The target is an aldolase/citrate lyase family protein from Kitasatospora purpeofusca.

Target sequence: MRPARFAHEPAATGPGPRSGAGPGTRDSRPGAPTQVWALVESPRAILSPPGIVRTPGLAGVLFGAADYAVAAGCRITSRAMWYPRCQIVTAAAAAGIPAVDTPYFRLDDPDGLRQEALEAVELGFSGKVAVHPRQLPVIARAFTPGPGELEAARTVLAA

Starting minibinder sequence: MEILKQTESVSGNTVTSLQEVEAEDGTIYVTIIATRNEDGSWMILLFLRPGPDATEIPLTEEDIERVLRGMTEEELNEKVNS

Predicted structure:
């Protein structure tokens, strides 16, 4: 599993920030402005998420559904992604770090985006990746729902 | 709502905004990390967490607009092009 590259510019290149360009998991120092995210995007990573989420210095974990689906041989649907999303959010919770949900790639479908984001809230994700800035208001609204929004999402899923 | 602290930084093609927001029932932490790909598309991580004194994220529509200020495609492109 490779760490996500959402790192912010480090405050300094201080004493040996990368003295070990090590095995495949990126290390980053706590307390720096740099945020390192682990990208979980394969069936192997889904089956062993605790090792990845316990990497020191992680700001959180991110689910990559597109690469997961290619490797697993499945489609990107709510049903097919349910298991990997549950695994990731559970491992992140056990490690005390946030989990962020996979992007929704249909830019002209804000209703689908909203429904997938509300599912992510129900599962325990703390956020979602956008692939265009115009998705940000929809995502933000989903993660700040009133009481009726969660009930509506559950009703749709049960139907 | 009051934004108590906001740190914004730009490094290469990445814009980071870290906000500490005071809502009526407690503190909310907002993280936005936006990276522009080589083809001009974006990947933007957005997550919100309640602070230790909050159990919900009680942000209104207006609060959300304030939190997302500066994050339109045009604004993000300007930040990474400068």
């Amino acid at each position: 599993m490779r760490p996500a590259r959402f790192a912010h510019e480090p405050a300094a290149t201080g004493p040996g920030p990368r003295s070990g360009a090590g095995p495949g998991t990126r290390d980053s120092r706590p307390g720096a402005p740099t945020q390192v995210w682990a990208l979980v995007e394969s069936p192997r990573a889904i089956l062993s998420p605790p090792g990845i989420v316990r990497t020191p210095g992680l700001a959180g974990v991110l689910f990559g559904a597109a690469d997961y689906a290619v490797a697993a041989g499945c489609r990107i649907t709510s049903r097919a992604m349910w298991y990997p999303r549950c695994q990731i959010v559970t491992a992140a919770a056990a490690a005390g770090i946030p989990a962020v949900d996979t992007p929704y790639f249909r830019l002209d479908d804000p209703d689908g985006l909203r429904q997938e984001a509300l599912e992510a809230v129900e599962l325990g994700f703390s956020g979602k990746v956008a692939v265009h800035p115009r998705q940000l208001p929809v995502i933000a609204r989903a993660f700040t729902p009133g009481p009726g929004e969660l009930e509506a999402a559950r009703t749709v899923l049960a139907a | 709502m009051e934004i108590l602290k906001q740190t914004e930084s730009v490094s290469g093609n990445t814009v980071t905004s870290l906000q500490e927001v005071e809502a009526e029932d407690g503190t909310i932490y907002v993280t936005i990390i936006a990276t522009r790909n080589e083809d001009g598309s974006w990947m933007i991580l957005l997550f919100l967490r309640p602070g230790p004194d909050a159990t919900e994220i009680p942000l209104t529509e207006e609060d959300i607009e304030r939190v997302l200020r500066g994050m339109t495609e045009e604004e993000l492109n300007e930040k990474v092009n400068s």

All structures and binding outcomes here are computed predictions, not measurements.

The first variant carries F47S and E73G. Judged against the starting design, our initial incumbent, the predicted effect on binding is a large reduction. Binder F47, on strand 4, packs against target W37, P98, V100 and S126, while E73, on helix 2, hydrogen-bonds to target H132. The variant has no reliable pose, and either substitution could be responsible.

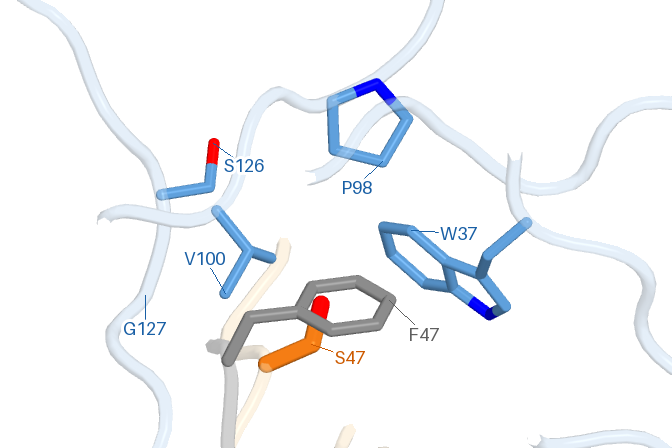
F47S laid onto the earlier pose near target W37, P98, V100 and S126, with the old side chain gray, the new one orange and target residues blue. Dashes in these pictures mark polar contacts in a single prediction; only those that persist from model to model count as bonds in the text.

For I33Y with E61D, predicted binding strength is higher than for the incumbent. The pose shifts, and binder position 33, on strand 3, trades target F6 and Q35 for A4. On helix 1, the shorter aspartate gives up packing against target R141 but keeps the salt bridge. Neither mutation can be credited alone, and both are carried forward.

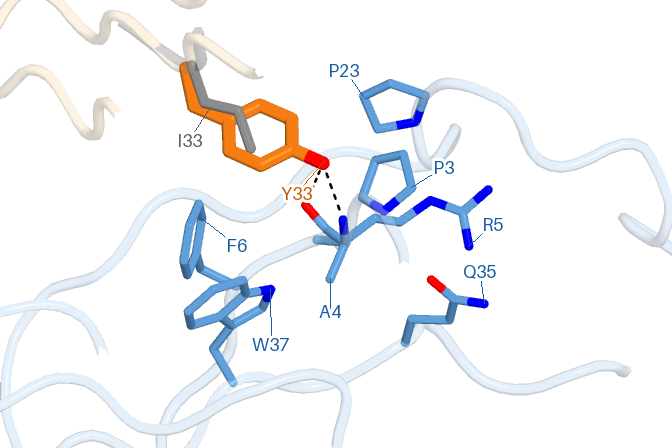
I33Y beside target A4, F6, Q35 and W37.

With T7E and S11E, the computed affinity holds steady. These strand 1 positions previously had no persistent contact; now binder E7 touches target M1 and P30, and E11 touches target P3. The added contacts apparently contribute little, and the incumbent stays.

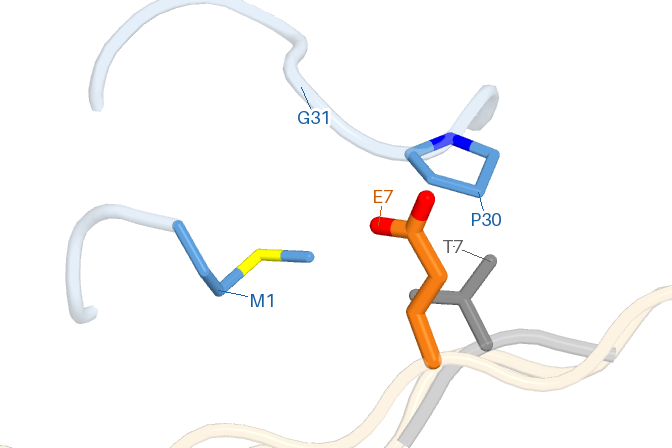
T7E with target M1, P30 and G31.

The L59I, L76R variant is modelled to engage the target far less strongly than the incumbent does. Binder L59, in a loop, rests on target T144, and L76, on helix 2, rests on target P133. No dependable pose remains. A charged arginine plausibly suits the nonpolar proline ring poorly, though the altered branching at 59 may also matter.

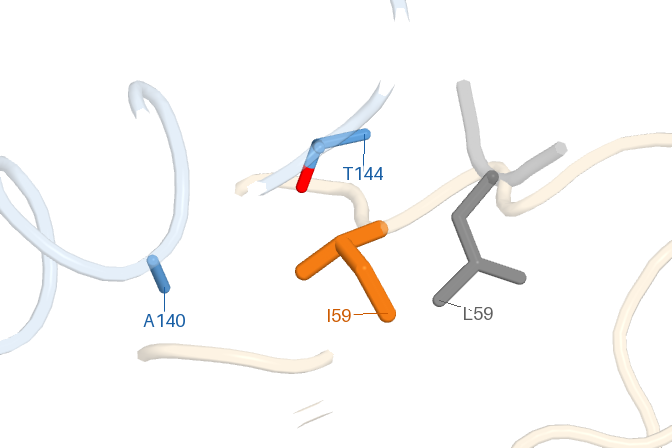
L59I near target A140 and T144.

If I44E and I64L are made, the binder is expected to bind much worse. Binder I44 pairs its backbone with target A130 and packs against P133 and L136, while binder I64 lies on target A140 and R141. In the variant's different pose, E44 meets target T34 and Q35, and L64 has no lasting partner. The cost of burying a carboxylate against nonpolar residues is a likely cause.

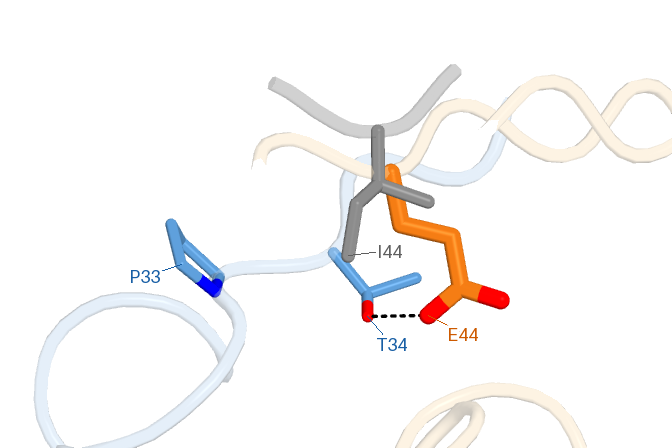
I44E near target P33 and T34, with the old binder laid onto the new pose.

Together, T16R and L18F appear neutral in the prediction. Neither strand 2 position holds a steady target contact before or after mutation, which may explain the tolerance, although the variant adopts a different pose. It is not kept.

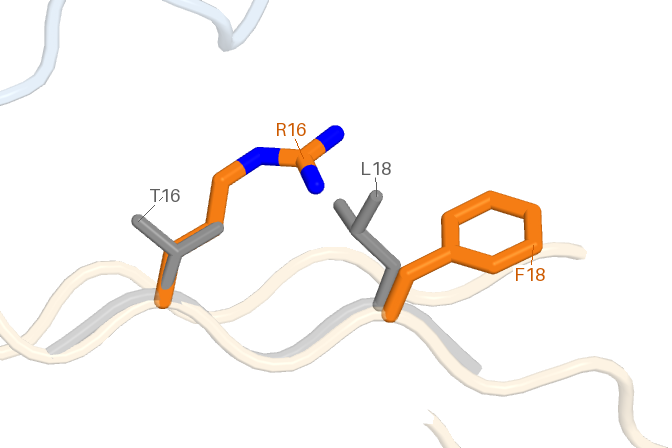
T16R and L18F, with the old binder laid onto the new pose and no target residue close enough to draw.

The predicted effect of I44E with L46S is a large reduction in binding. Like I44, binder L46 does two jobs: its backbone bonds to target K128, and its side chain packs against target L136, I139 and A140. No convincing pose survives. Glutamate and serine can still form backbone bonds, so the loss of hydrophobic packing is the more probable explanation.

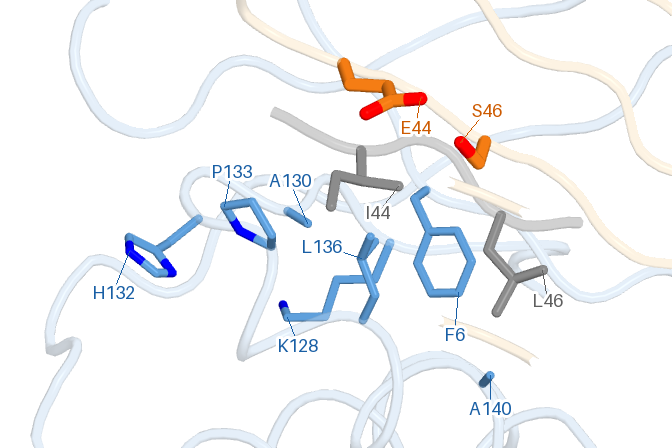
I44E and L46S among target K128, A130, P133, L136 and A140.

For R49E with L68Q, computed binding strength is far lower than for the incumbent. Binder R49 has no steady contact in the incumbent, whereas L68, on helix 1, covers target L136 and P137. The variant finds no reliable pose. A polar amide on that nonpolar patch is the natural suspect, but the charge reversal at 49 cannot be excluded.

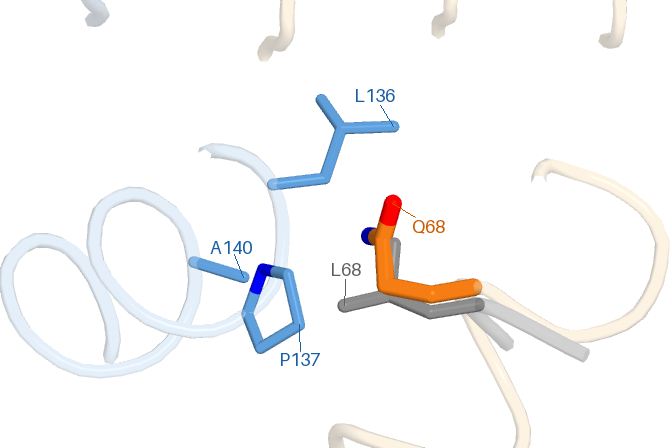
L68Q facing target L136, P137 and A140.

With I44V and L59E, the predicted affinity declines sharply, and the pose becomes uncertain. Valine removes a carbon from the binder side chain that meets target P133 and L136, and glutamate puts a charge where leucine packed on target T144. Either could loosen the fit.

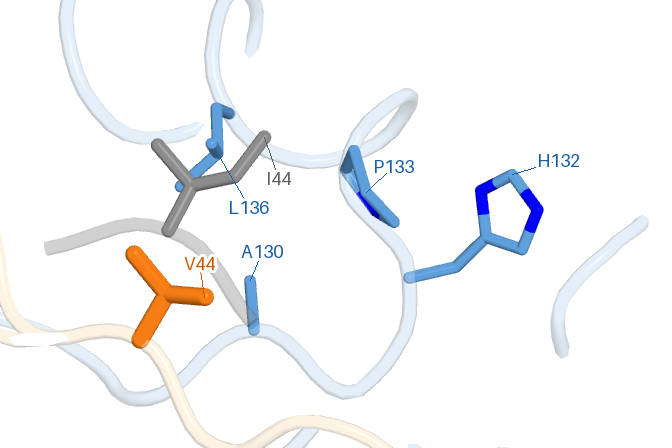
I44V beside target A130, H132, P133 and L136.

The F47N, R49K variant is modelled to engage the target much less strongly than the incumbent does. Binder F47 had packed against target W37, V100 and S126. In a different pose, N47 hydrogen-bonds to target E41 and touches L39, while binder K49 forms a salt bridge with that same glutamate. These new polar contacts do not seem to compensate for leaving the original site.

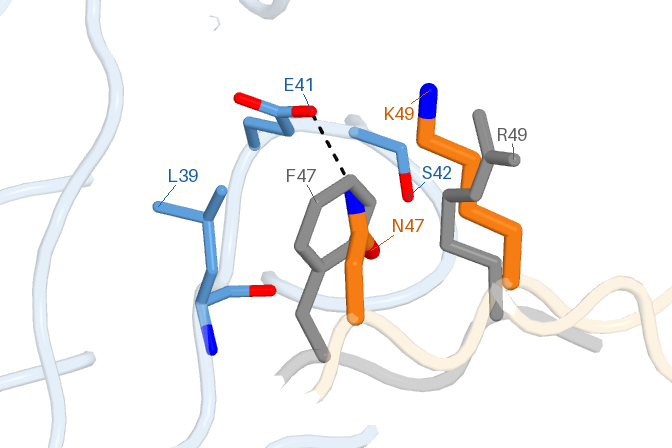
F47N and R49K near target L39, E41 and S42, with the old binder laid onto the new pose.

If T35I and L48A are made, binding is expected to be far worse. Binder T35, on strand 3, has no steady contact, and L48 bonds to target S126 through its backbone, as alanine also could. The contacts therefore do not explain why the variant lacks a dependable pose.

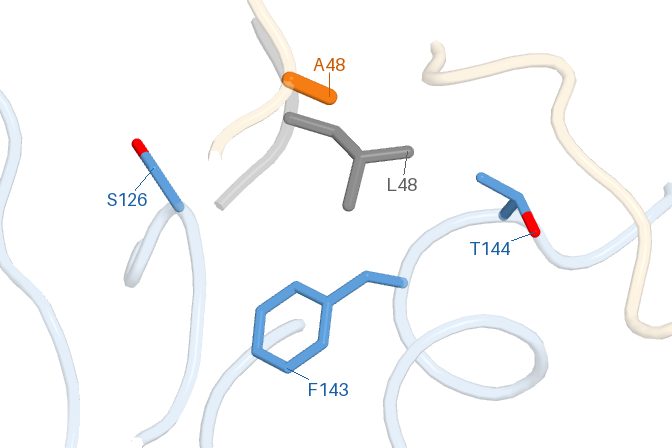
L48A laid onto the earlier pose near target S126, F143 and T144.

In the prediction, Y33I with M43L appears neutral. Binder position 33 leaves target A4 and only grazes W37, while position 43 moves from target V131 to V129. The pose shifts, and binder W42 loses its contact with target P133. The rearrangement offers no net benefit, so the incumbent stands.

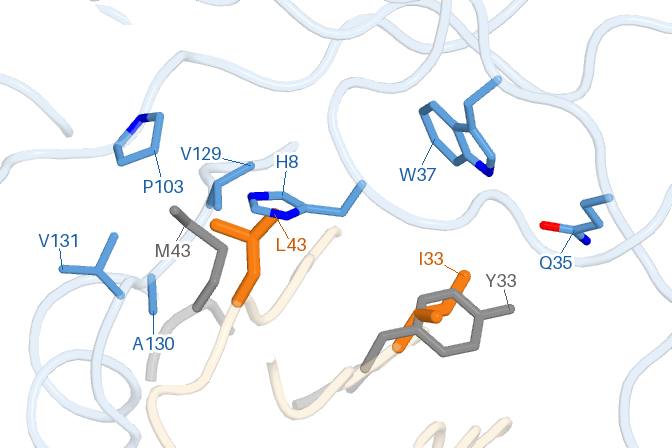
Y33I and M43L with target Q35, W37, V129 and V131.

The predicted effect of T7E with F47A, judged against the incumbent, is an improvement. Binder E7 makes no steady contact. The pose shifts, and A47 merely brushes target V100, S126 and G127, where phenylalanine had packed against W37, V100 and S126. The ring is thus dispensable here. A small nonpolar residue may let the strand settle where polar serine and asparagine did not, but each of these came with a second mutation. Both T7E and F47A are kept.

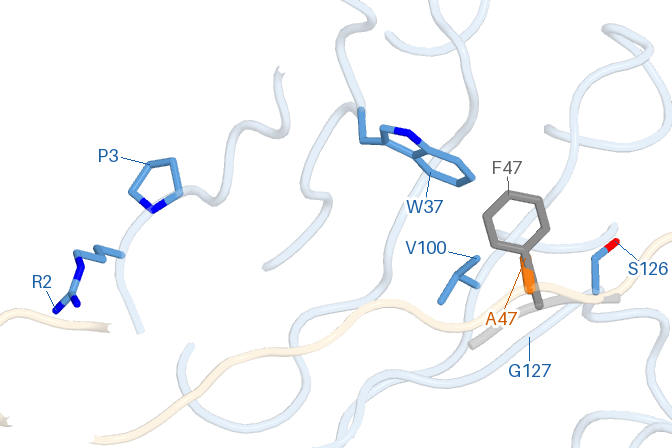
F47A near target W37, V100, S126 and G127.

For S11E with Y33I, predicted binding strength is higher than for the new incumbent. Binder Y33 had come to pack against target F6, H8 and W37 and to hydrogen-bond with Q35; isoleucine packs against just Q35 and W37. Binder E11 has no steady partner, and I57 loses target T144 as the pose shifts. The contacts do not readily explain the gain. Each mutation appeared earlier in a neutral pair, which suggests that context matters. Both are carried forward.

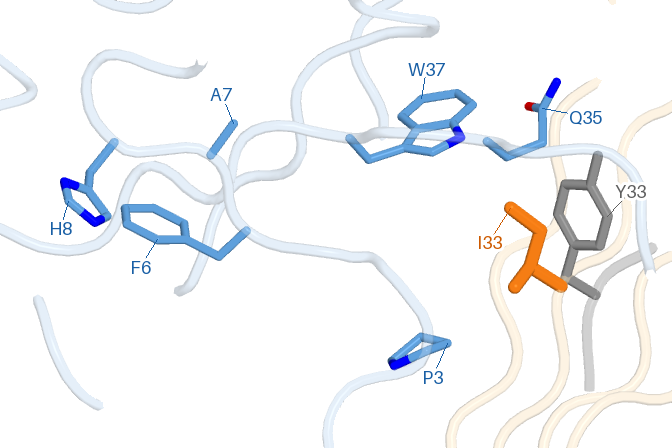
Y33I with target F6, H8, Q35 and W37.

With I44L and L68K, the computed affinity declines steeply. Both binder positions abandon the target helix bearing L136. In a different pose, L44 pairs its backbone with target Q35 and W37, and K68 touches target V36. Lysine may be unwelcome on the nonpolar patch, and leucine may not reproduce the shape of isoleucine.

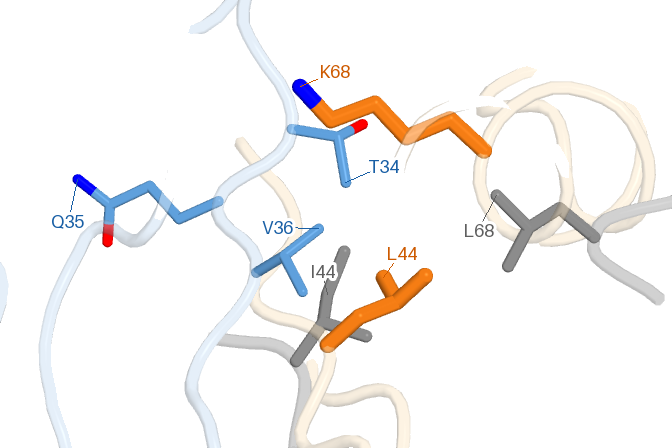
I44L and L68K near target T34, Q35 and V36, with the old binder laid onto the new pose.

The L48K, M71A variant is modelled to engage the target less strongly than the incumbent does. Binder K48 keeps the backbone bond to target S126 and adds a hydrogen bond to the backbone of target F143. Binder loop position 71 only skims target P133 and L136 in either form, and M43 slides from target V131 to V129 as the pose shifts. The cause is unclear, but an extra hydrogen bond is no guarantee of progress.

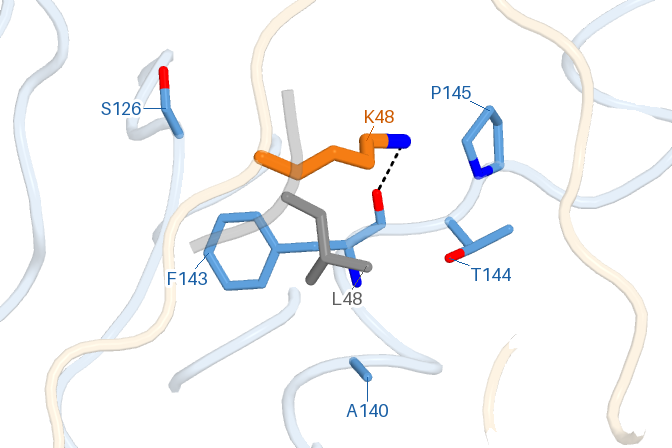
L48K with target S126, A140, F143 and T144.

If L48M and D61E are made, the binder is expected to bind equally well. Binder M48 retains the bond to target S126 and reaches A140, while E61 keeps the salt bridge to target R141 and adds packing. Both preserve the existing chemistry, which probably explains the tie. Neither is adopted.

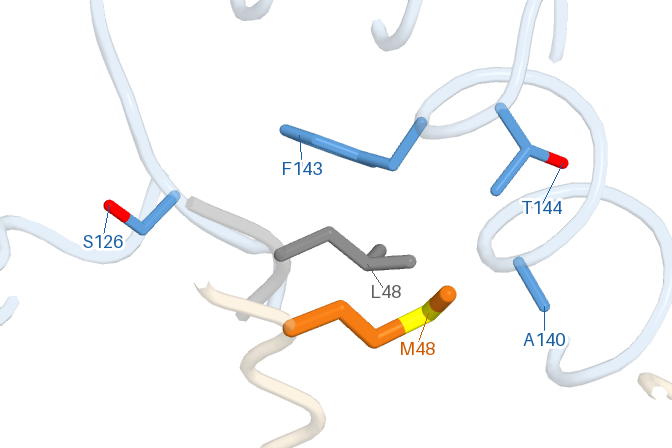
L48M with target S126, A140, F143 and T144.

Together, E56D and D61H appear to compromise predicted binding severely. Binder loop residue E56 had only grazed target A153, while D61 held the salt bridge to target R141. In a different pose, D56 brushes target R44 and S48, and H61 packs against target P56. Losing the negative charge at 61 is the likelier cause, since both acids served there.

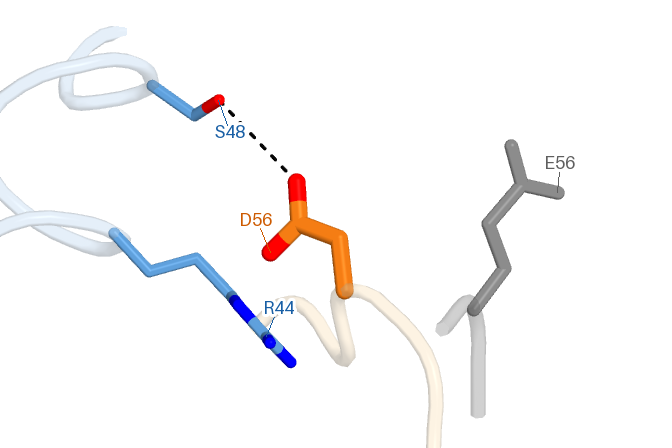
E56D near target R44 and S48, with the old binder laid onto the new pose.

The best design is the incumbent established by S11E and Y33I. It differs from the start by T7E, S11E, F47A and E61D, position 33 having returned to isoleucine. It is predicted to bind far better than the start, with a confidently modelled interface.

Final sequence: MEILKQEESVEGNTVTSLQEVEAEDGTIYVTIIATRNEDGSWMILLALRPGPDATEIPLTDEDIERVLRGMTEEELNEKVNS

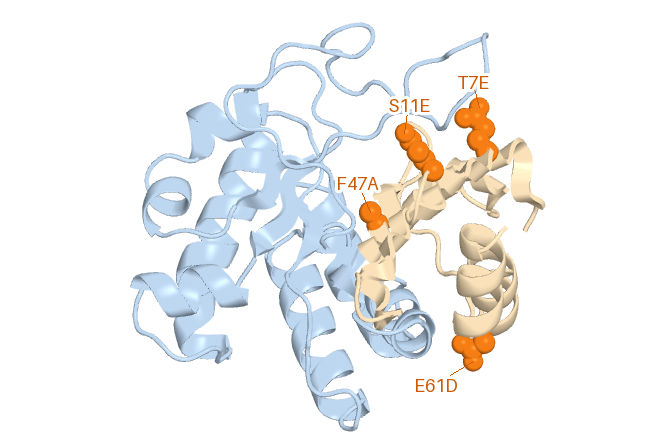
The final complex, with the target pale blue, the binder pale orange and the side chains that differ from the start as orange spheres.

Against this target, the predictions favor a binder strand whose backbone pairs with target A130, K128 and S126, here through positions 44, 46 and 48. Hydrophobic side chains line both faces of that strand. Binder I44 and L46 meet the target helix at P133, L136, I139 and A140, while M43 covers target V131 and L45 covers target W37 and V100. Alanine suffices at 47, and a long nonpolar residue, leucine or methionine, suits 48.

Around this core, the favored design places binder I64, L68 and L76 along the same target helix, L59 on target T144 and I33 on target Q35 and W37. An acid at binder position 61 pairs with target R141, and binder E73 hydrogen-bonds to target H132. The changes to avoid are polar or charged residues at 44, 46, 47, 59, 68 and 76, reshaping of I44, and loss of the acid at 61. Each accompanied a large predicted loss, although always alongside a second mutation.